Engineer: A phenylalanine, one of an adjacent pair on a helix, stands out on this bacterial response regulator. We start from a helical minibinder of 76 residues.

The target sequence is MHNPEKKILAVVADLFFSVKIAETAKKAGIALEFVTNGEAVMGKAKDGPCLIIFDLNFDAVEPLRLLRELKADTETRDISLLGYLSHVQADLKREAEATGCDAVMARSAFSMNLPQILKRHAGIP

The starting binder is SKELIRRLIAGLYEAFARKNGEEEARRAAELLEEVAERFGEVDEDLDRYFMEVLEAADAGDAERGEELIRRQLAAN

The two are predicted to dock like this:
Amino acid sequence: MHNPEKKILAVVADLFFSVKIAETAKKAGIALEFVTNGEAVMGKAKDGPCLIIFDLNFDAVEPLRLLRELKADTETRDISLLGYLSHVQADLKREAEATGCDAVMARSAFSMNLPQILKRHAGIP
Amino acid sequence: SKELIRRLIAGLYEAFARKNGEEEARRAAELLEEVAERFGEVDEDLDRYFMEVLEAADAGDAERGEELIRRQLAAN
Repeated sequence: MHNPEKKILAVVADLFFSVKIAETAKKAGIALEFVTNGEAVMGKAKDGPCLIIFDLNFDAVEPLRLLRELKADTETRDISLLGYLSHVQADLKREAEATGCDAVMARSAFSMNLPQILKRHAGIP
Repeated sequence: SKELIRRLIAGLYEAFARKNGEEEARRAAELLEEVAERFGEVDEDLDRYFMEVLEAADAGDAERGEELIRRQLAAN
């Protein structure tokens, strides 16, 4: 099985980060879609994105609940899940990791490494 | 590009308004418009600076956020 075109979903509504993520994906030629309706996340995840990025402070979508649903569903449980949060939110970080998030990063680290994160998951050198 | 910088600054405005109140956001907006006029590209230094401003705004520390902006303007 070959997947030559990989897509990333971003469950992010914050304007600063949405602009940054969109521009980085555009420069790298990576297909990326923002999802700001929590009810839409599961349906779009079944299209097989290579990565789903969560702003773990996007409370309206209930990110931890979505993480649990994604890991429970056989169609989506193998998708890489990355969350970012404030560096002071140690309890939320532990909970997201326990829920199955594959990587949880401080916002500054996520921002600094954003091009490498997108390229690695999309299979671009 | 100046459009990218303007869009990022709009995100900073939103962070100030959300955590610091309308008066603080207006003061920051005036300073950030001056930043928008001076820069044409987002390089590593400007990116780091924007992240520092964002963190201050999100913490509700408008005074620190404004100081960071004034410092950037003074450096140019």

Analyst: That is the target's F16, which meets binder helices 1 and 3. Every structure and binding effect we discuss is computed, not measured.

Engineer: What does L8V do? The binder's L8, on helix 1, rests against the target's F16, V19 and K20.

Analyst: It is predicted to bind far worse, and no reliable pose emerges. Shorter, branched valine probably cannot fill leucine's space.

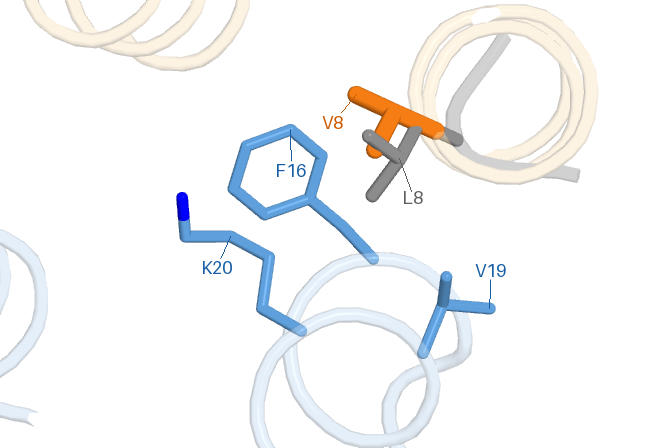
L8V beside target F16, V19 and K20, with the old side chain gray, the new one orange and target residues blue. Throughout, dashed lines are the polar contacts of just the one model drawn; the discussion ignores those that don't recur across predictions.

Engineer: And A10K? That helix 1 alanine only grazes the target's L15.

Analyst: It is predicted to be harmless. Lysine lies against L15, but the added contact brings no apparent gain, so the start remains the incumbent.

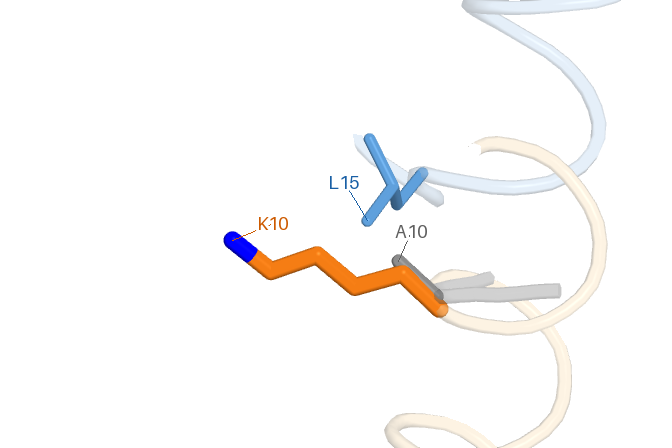
A10K beside target L15.

Engineer: What about L4M+L8M+M51Y? L4 touches the target's E23, L8 its F16, V19 and K20, and M51, on helix 3, its F16, F17, R107 and S111.

Analyst: The calculation strongly disfavors it. M4 adds V19, but M8 keeps only F16. Y51 hydrogen-bonds to the backbone of target S108 yet leaves F16. Poorer nonpolar packing may be responsible, though no single edit can be blamed.

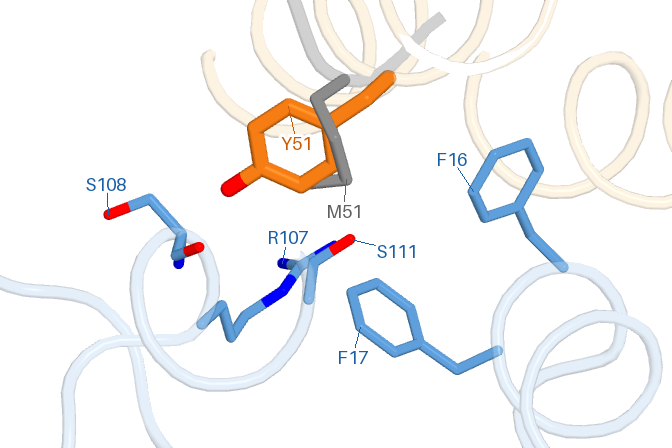
M51Y with target F16, F17, R107, S108 and S111.

Engineer: L4R puts a positive charge where leucine touches the target's E23. How does it fare?

Analyst: It is predicted to be very harmful. The binder's R4 and R7 both form salt bridges with E23, but R4 also sits near the target's positive K20. That repulsion may outweigh the new pairings.

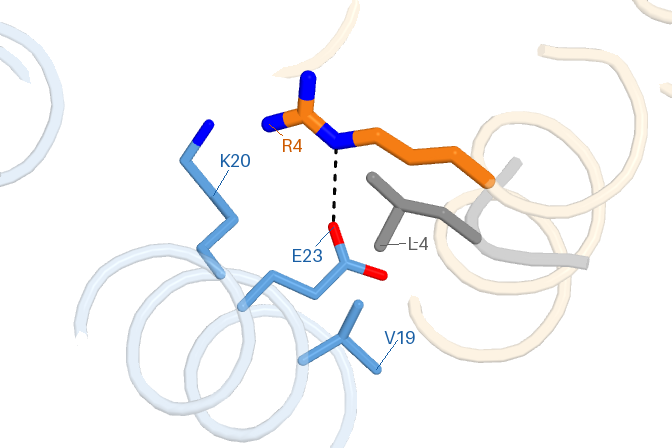
L4R near target V19, K20 and E23.

Engineer: Take M51I, at the methionine lying against target F16, F17, R107 and S111.

Analyst: It is predicted to bind better and becomes the incumbent. Isoleucine keeps F16, F17 and S111 and trades R107 for S108, while the binder's E55 gains a hydrogen bond to target S86. A compact, less flexible hydrophobe plausibly fits the phenylalanine pair more snugly.

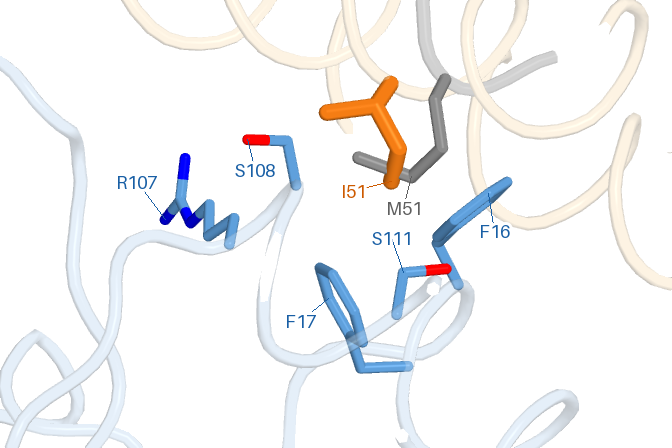
M51I among target F16, F17, R107, S108 and S111.

Engineer: One turn along helix 3, L54 touches those same phenylalanines. What happens with L54Y?

Analyst: The calculation favors it, so it joins M51I in the incumbent. Tyrosine retains both, extends to target R107 and D14, and hydrogen-bonds to D14. Binder I51 picks up K20, while E55 loses its bond to S86. A ring tipped with a hydroxyl seems to suit this boundary between nonpolar and charged surface.

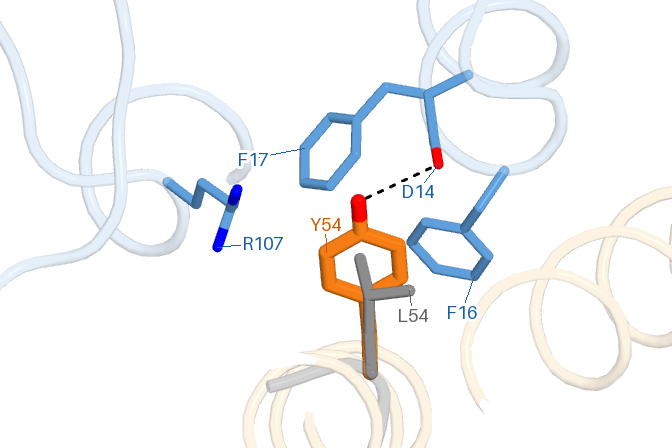
L54Y with target D14, F16, F17 and R107.

Engineer: A15T changes a helix 1 residue with no consistent target contact. Does it matter?

Analyst: It is predicted to be neutral and is not kept. Threonine merely brushes the target's D14, probably too lightly to count.

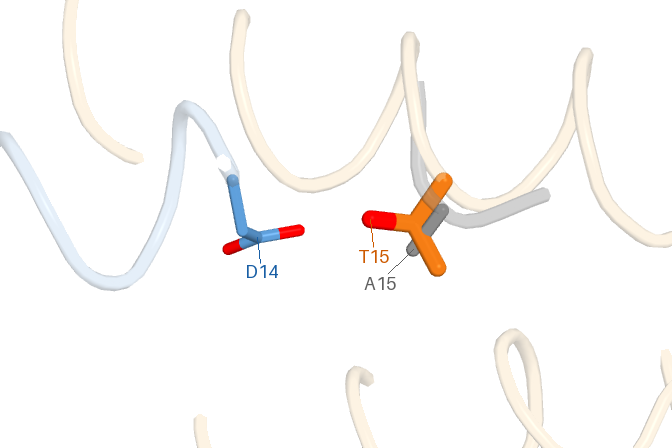
A15T near target D14.

Engineer: Consider D47Y+Y54N+D58Y, all on helix 3. D47 and D58 form salt bridges with the target's K20 and R107, respectively, and Y54 spans D14, F16, F17 and R107.

Analyst: This candidate is predicted to bind much worse. Y47 rests on K20, and Y58 touches R107 and hydrogen-bonds to D14, but both salt bridges vanish. N54 reaches only the phenylalanines. The binder's R18 also loses its bridge to D14, and I51 leaves F16. These losses probably add up, but their shares are unknown.

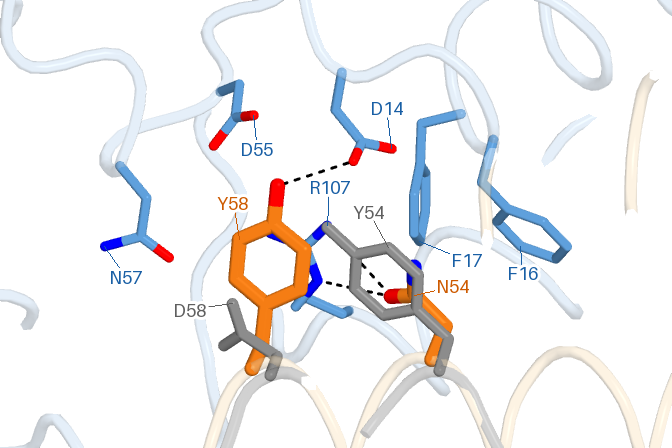
Y54N and D58Y with the target's D14, F16, F17, D55, N57 and R107.

Engineer: How about A10V+F50Y+Y54N? A10 skims target L15, F50 on helix 3 leans on F16, and Y54 covers the patch from D14 to R107.

Analyst: It is heavily disfavored by the calculation, with no dependable pose to inspect. Losing the ring at 54 or adding a hydroxyl beside F16 could each hurt, but neither is isolated here.

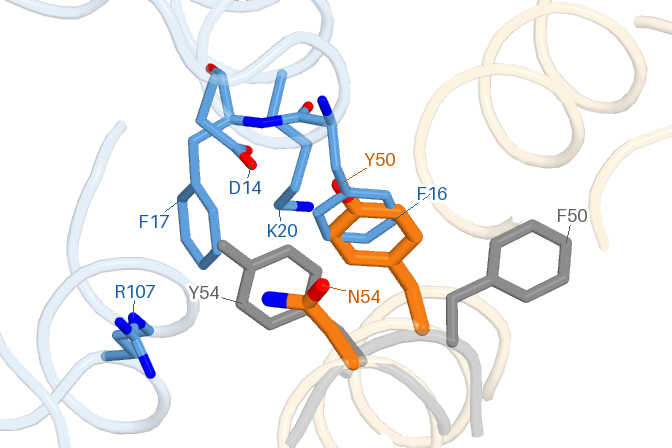
Y54N and F50Y laid onto the earlier design's pose, with target D14, F16, F17, K20 and R107.

Engineer: And A10I+E14Y+I51D? The binder's A10 lightly touches L15, its E14 lies against L15, and I51 meets F16, F17, K20, S108 and S111.

Analyst: The set is predicted to be very harmful. The pose shifts, and I10 and Y14 hold no consistent contact. D51 abandons the phenylalanines for target S86 and H87, hydrogen-bonding to H87 and pairing with R107. A charge probably suits the nonpolar patch poorly, although the other edits may contribute.

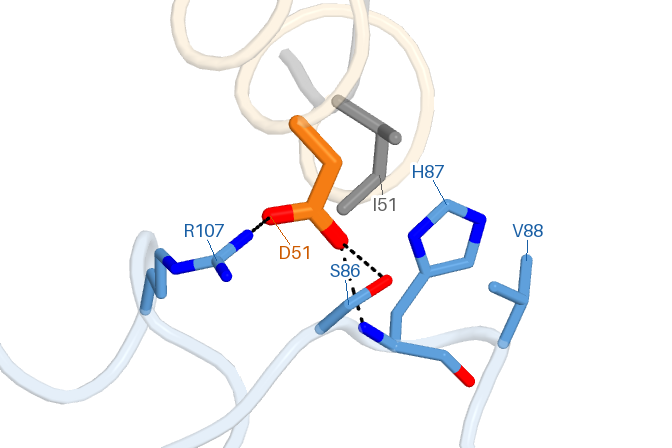
I51D with target S86, H87, V88 and R107, the old binder laid onto the new pose.

Engineer: What of R7K+G11S+E14N on helix 1? R7 touches target V19, G11 grazes L15 and F16, and E14 touches L15.

Analyst: It is predicted to bind far worse. K7 keeps V19, S11 presses against L15 and F16, and N14 nearly loses L15. Serine may crowd a close approach, but these contacts do not settle the cause.

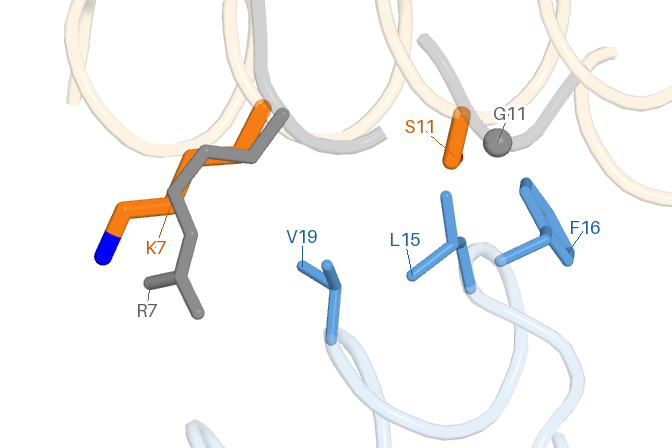
G11S and R7K with target L15, F16 and V19.

Engineer: L32F is on helix 2, where the leucine has no regular contact with the target. Any effect?

Analyst: The calculation is indifferent, and the incumbent stands. Phenylalanine makes no lasting contact either, which likely explains it.

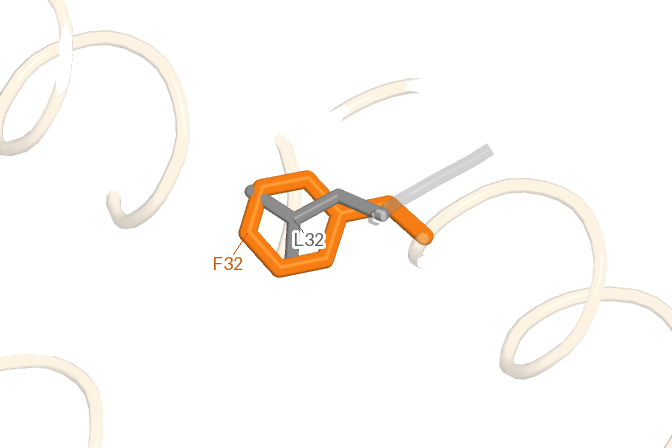
L32F, with no target residue close enough to draw.

Engineer: What does G11V do, at the glycine just touching target L15 and F16?

Analyst: It is strongly disfavored by the calculation and yields no trustworthy pose. Glycine, lacking a side chain, probably lets the helices approach closely. That would also fit the serine candidate.

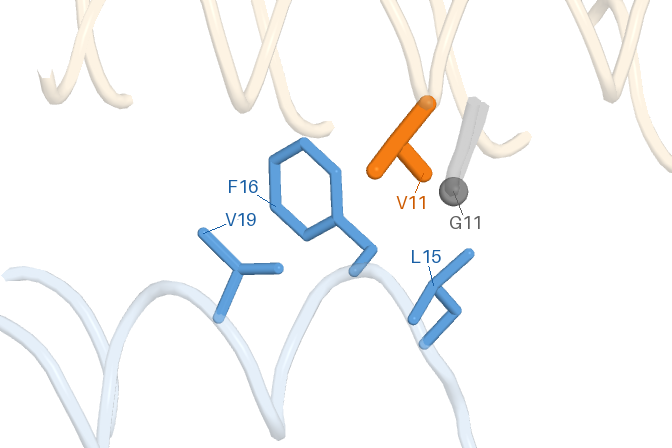
G11V beside target L15, F16 and V19.

Engineer: Take A15T+Y49L+E55D. Neither A15 nor helix 3's Y49 touches the target consistently, while the binder's E55 lies against R107 and forms a salt bridge with it.

Analyst: Together they are predicted to be helpful, and all three enter the incumbent. T15 grazes D14, L49 stays out of contact, and the shorter D55 keeps the bridge. I51 trades K20 for R107. A15T alone was neutral, which points toward the other edits or the combination, but the contacts offer no clear explanation.

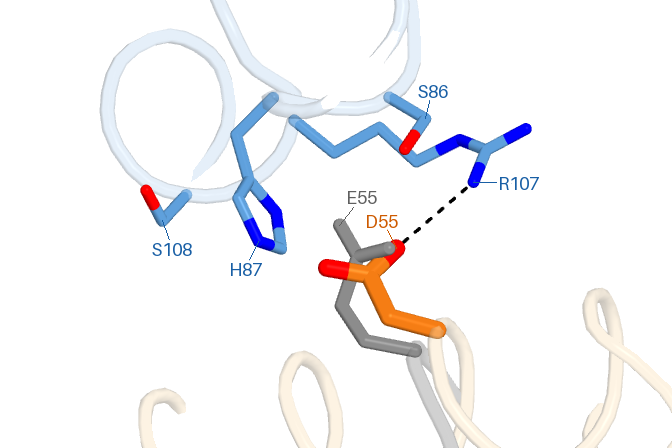
E55D with target S86, H87, R107 and S108.

Engineer: And Y54V? The tyrosine hydrogen-bonds to target D14 and touches F16, F17 and R107.

Analyst: It is predicted to bind much worse. Valine reaches only the phenylalanines, as leucine and asparagine did. Tyrosine's advantage therefore probably lies in also reaching D14 and R107.

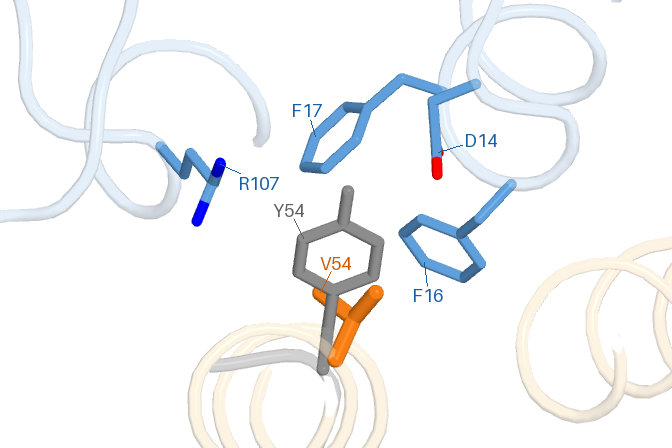
Y54V with target D14, F16, F17 and R107.

Engineer: How does L8K fare, replacing the leucine against target F16, V19 and K20?

Analyst: The calculation disfavors it. Lysine preserves those contacts but brings its charge close to K20. Its long chain may partly stand in for leucine, which valine seemingly cannot, while repulsion takes a toll.

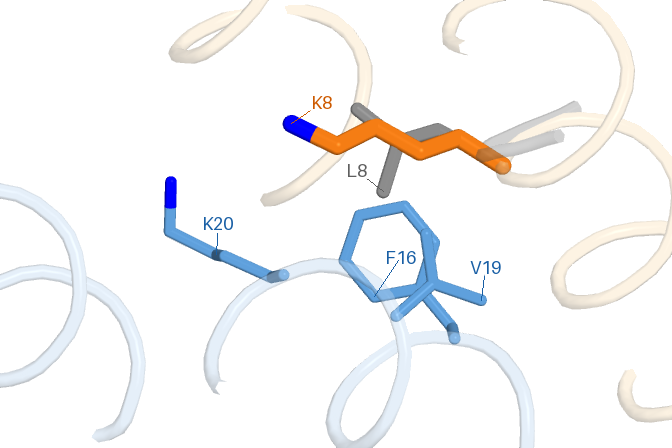
L8K beside target F16, V19 and K20.

Engineer: Y13L+E37R+R71E alters helices 1, 2 and 4, at residues without stable target contacts. What follows?

Analyst: It is predicted to be harmless, and the incumbent stays. The replacements also stay clear of the target. The binder's E14 slips off L15, suggesting that contact matters little.

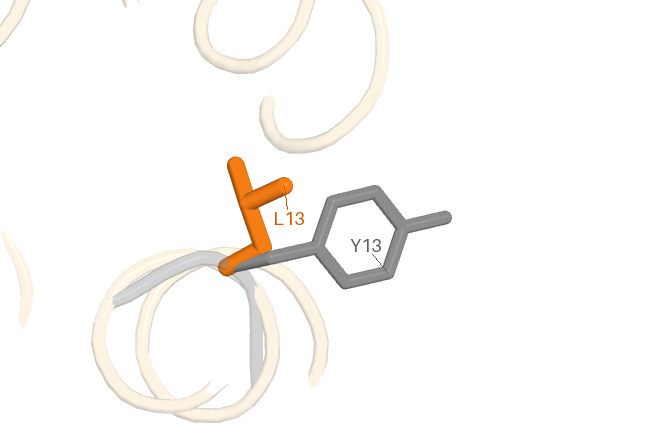
Y13L, with no target residue near enough to show.

Engineer: What about D58Q, where the aspartate forms a salt bridge with target R107?

Analyst: It is predicted to bind about as well and is not adopted. Glutamine hardly reaches R107, and binder E14 again leaves L15. The bridge looks dispensable, perhaps because the binder's D55 also pairs with R107.

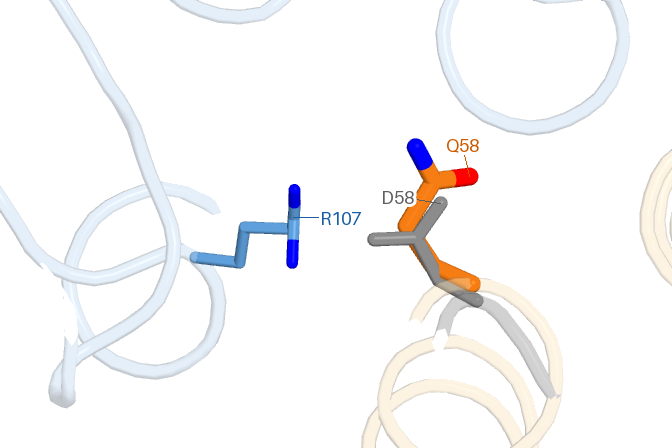
D58Q near target R107.

Engineer: Which design is best overall?

Analyst: The one carrying A15T+Y49L+M51I+L54Y+E55D. It is predicted to bind far better than the start, with a confidently modelled interface.

Its sequence is SKELIRRLIAGLYETFARKNGEEEARRAAELLEEVAERFGEVDEDLDRLFIEVYDAADAGDAERGEELIRRQLAAN

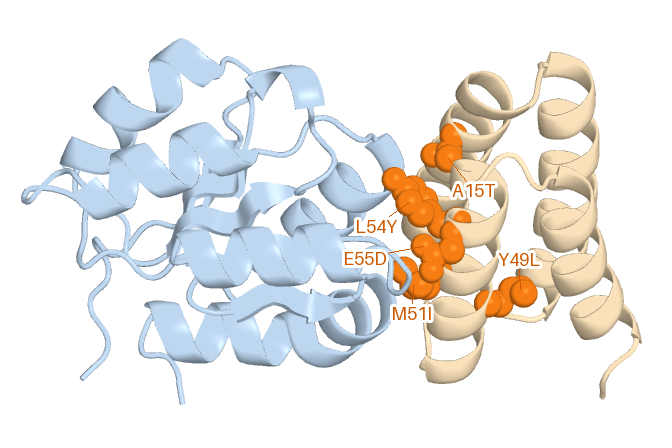
The final complex, with the target pale blue, the binder pale orange and side chains that differ from the start as orange spheres.

Engineer: So what does this target want from a binder?

Analyst: The predictions favor nonpolar cover for the target's F16 and F17. In the binder, that means leucine at 8 and isoleucine at 51, supported by L12 and F50, with glycine leaving room at 11. At 54 they favor tyrosine, which covers both phenylalanines while reaching D14 and R107.

Around that core, the model pairs binder R18 with target D14, D47 with K20, and D55 and D58 with R107, though the D58 bridge appears optional. The predictions argue against positive charge at binder positions 4 and 8 near the target's K20, valine at 8, 11 or 54, and, less certainly, a charge at 51. Above all, they disfavor giving up nonpolar packing for extra salt bridges or hydrogen bonds.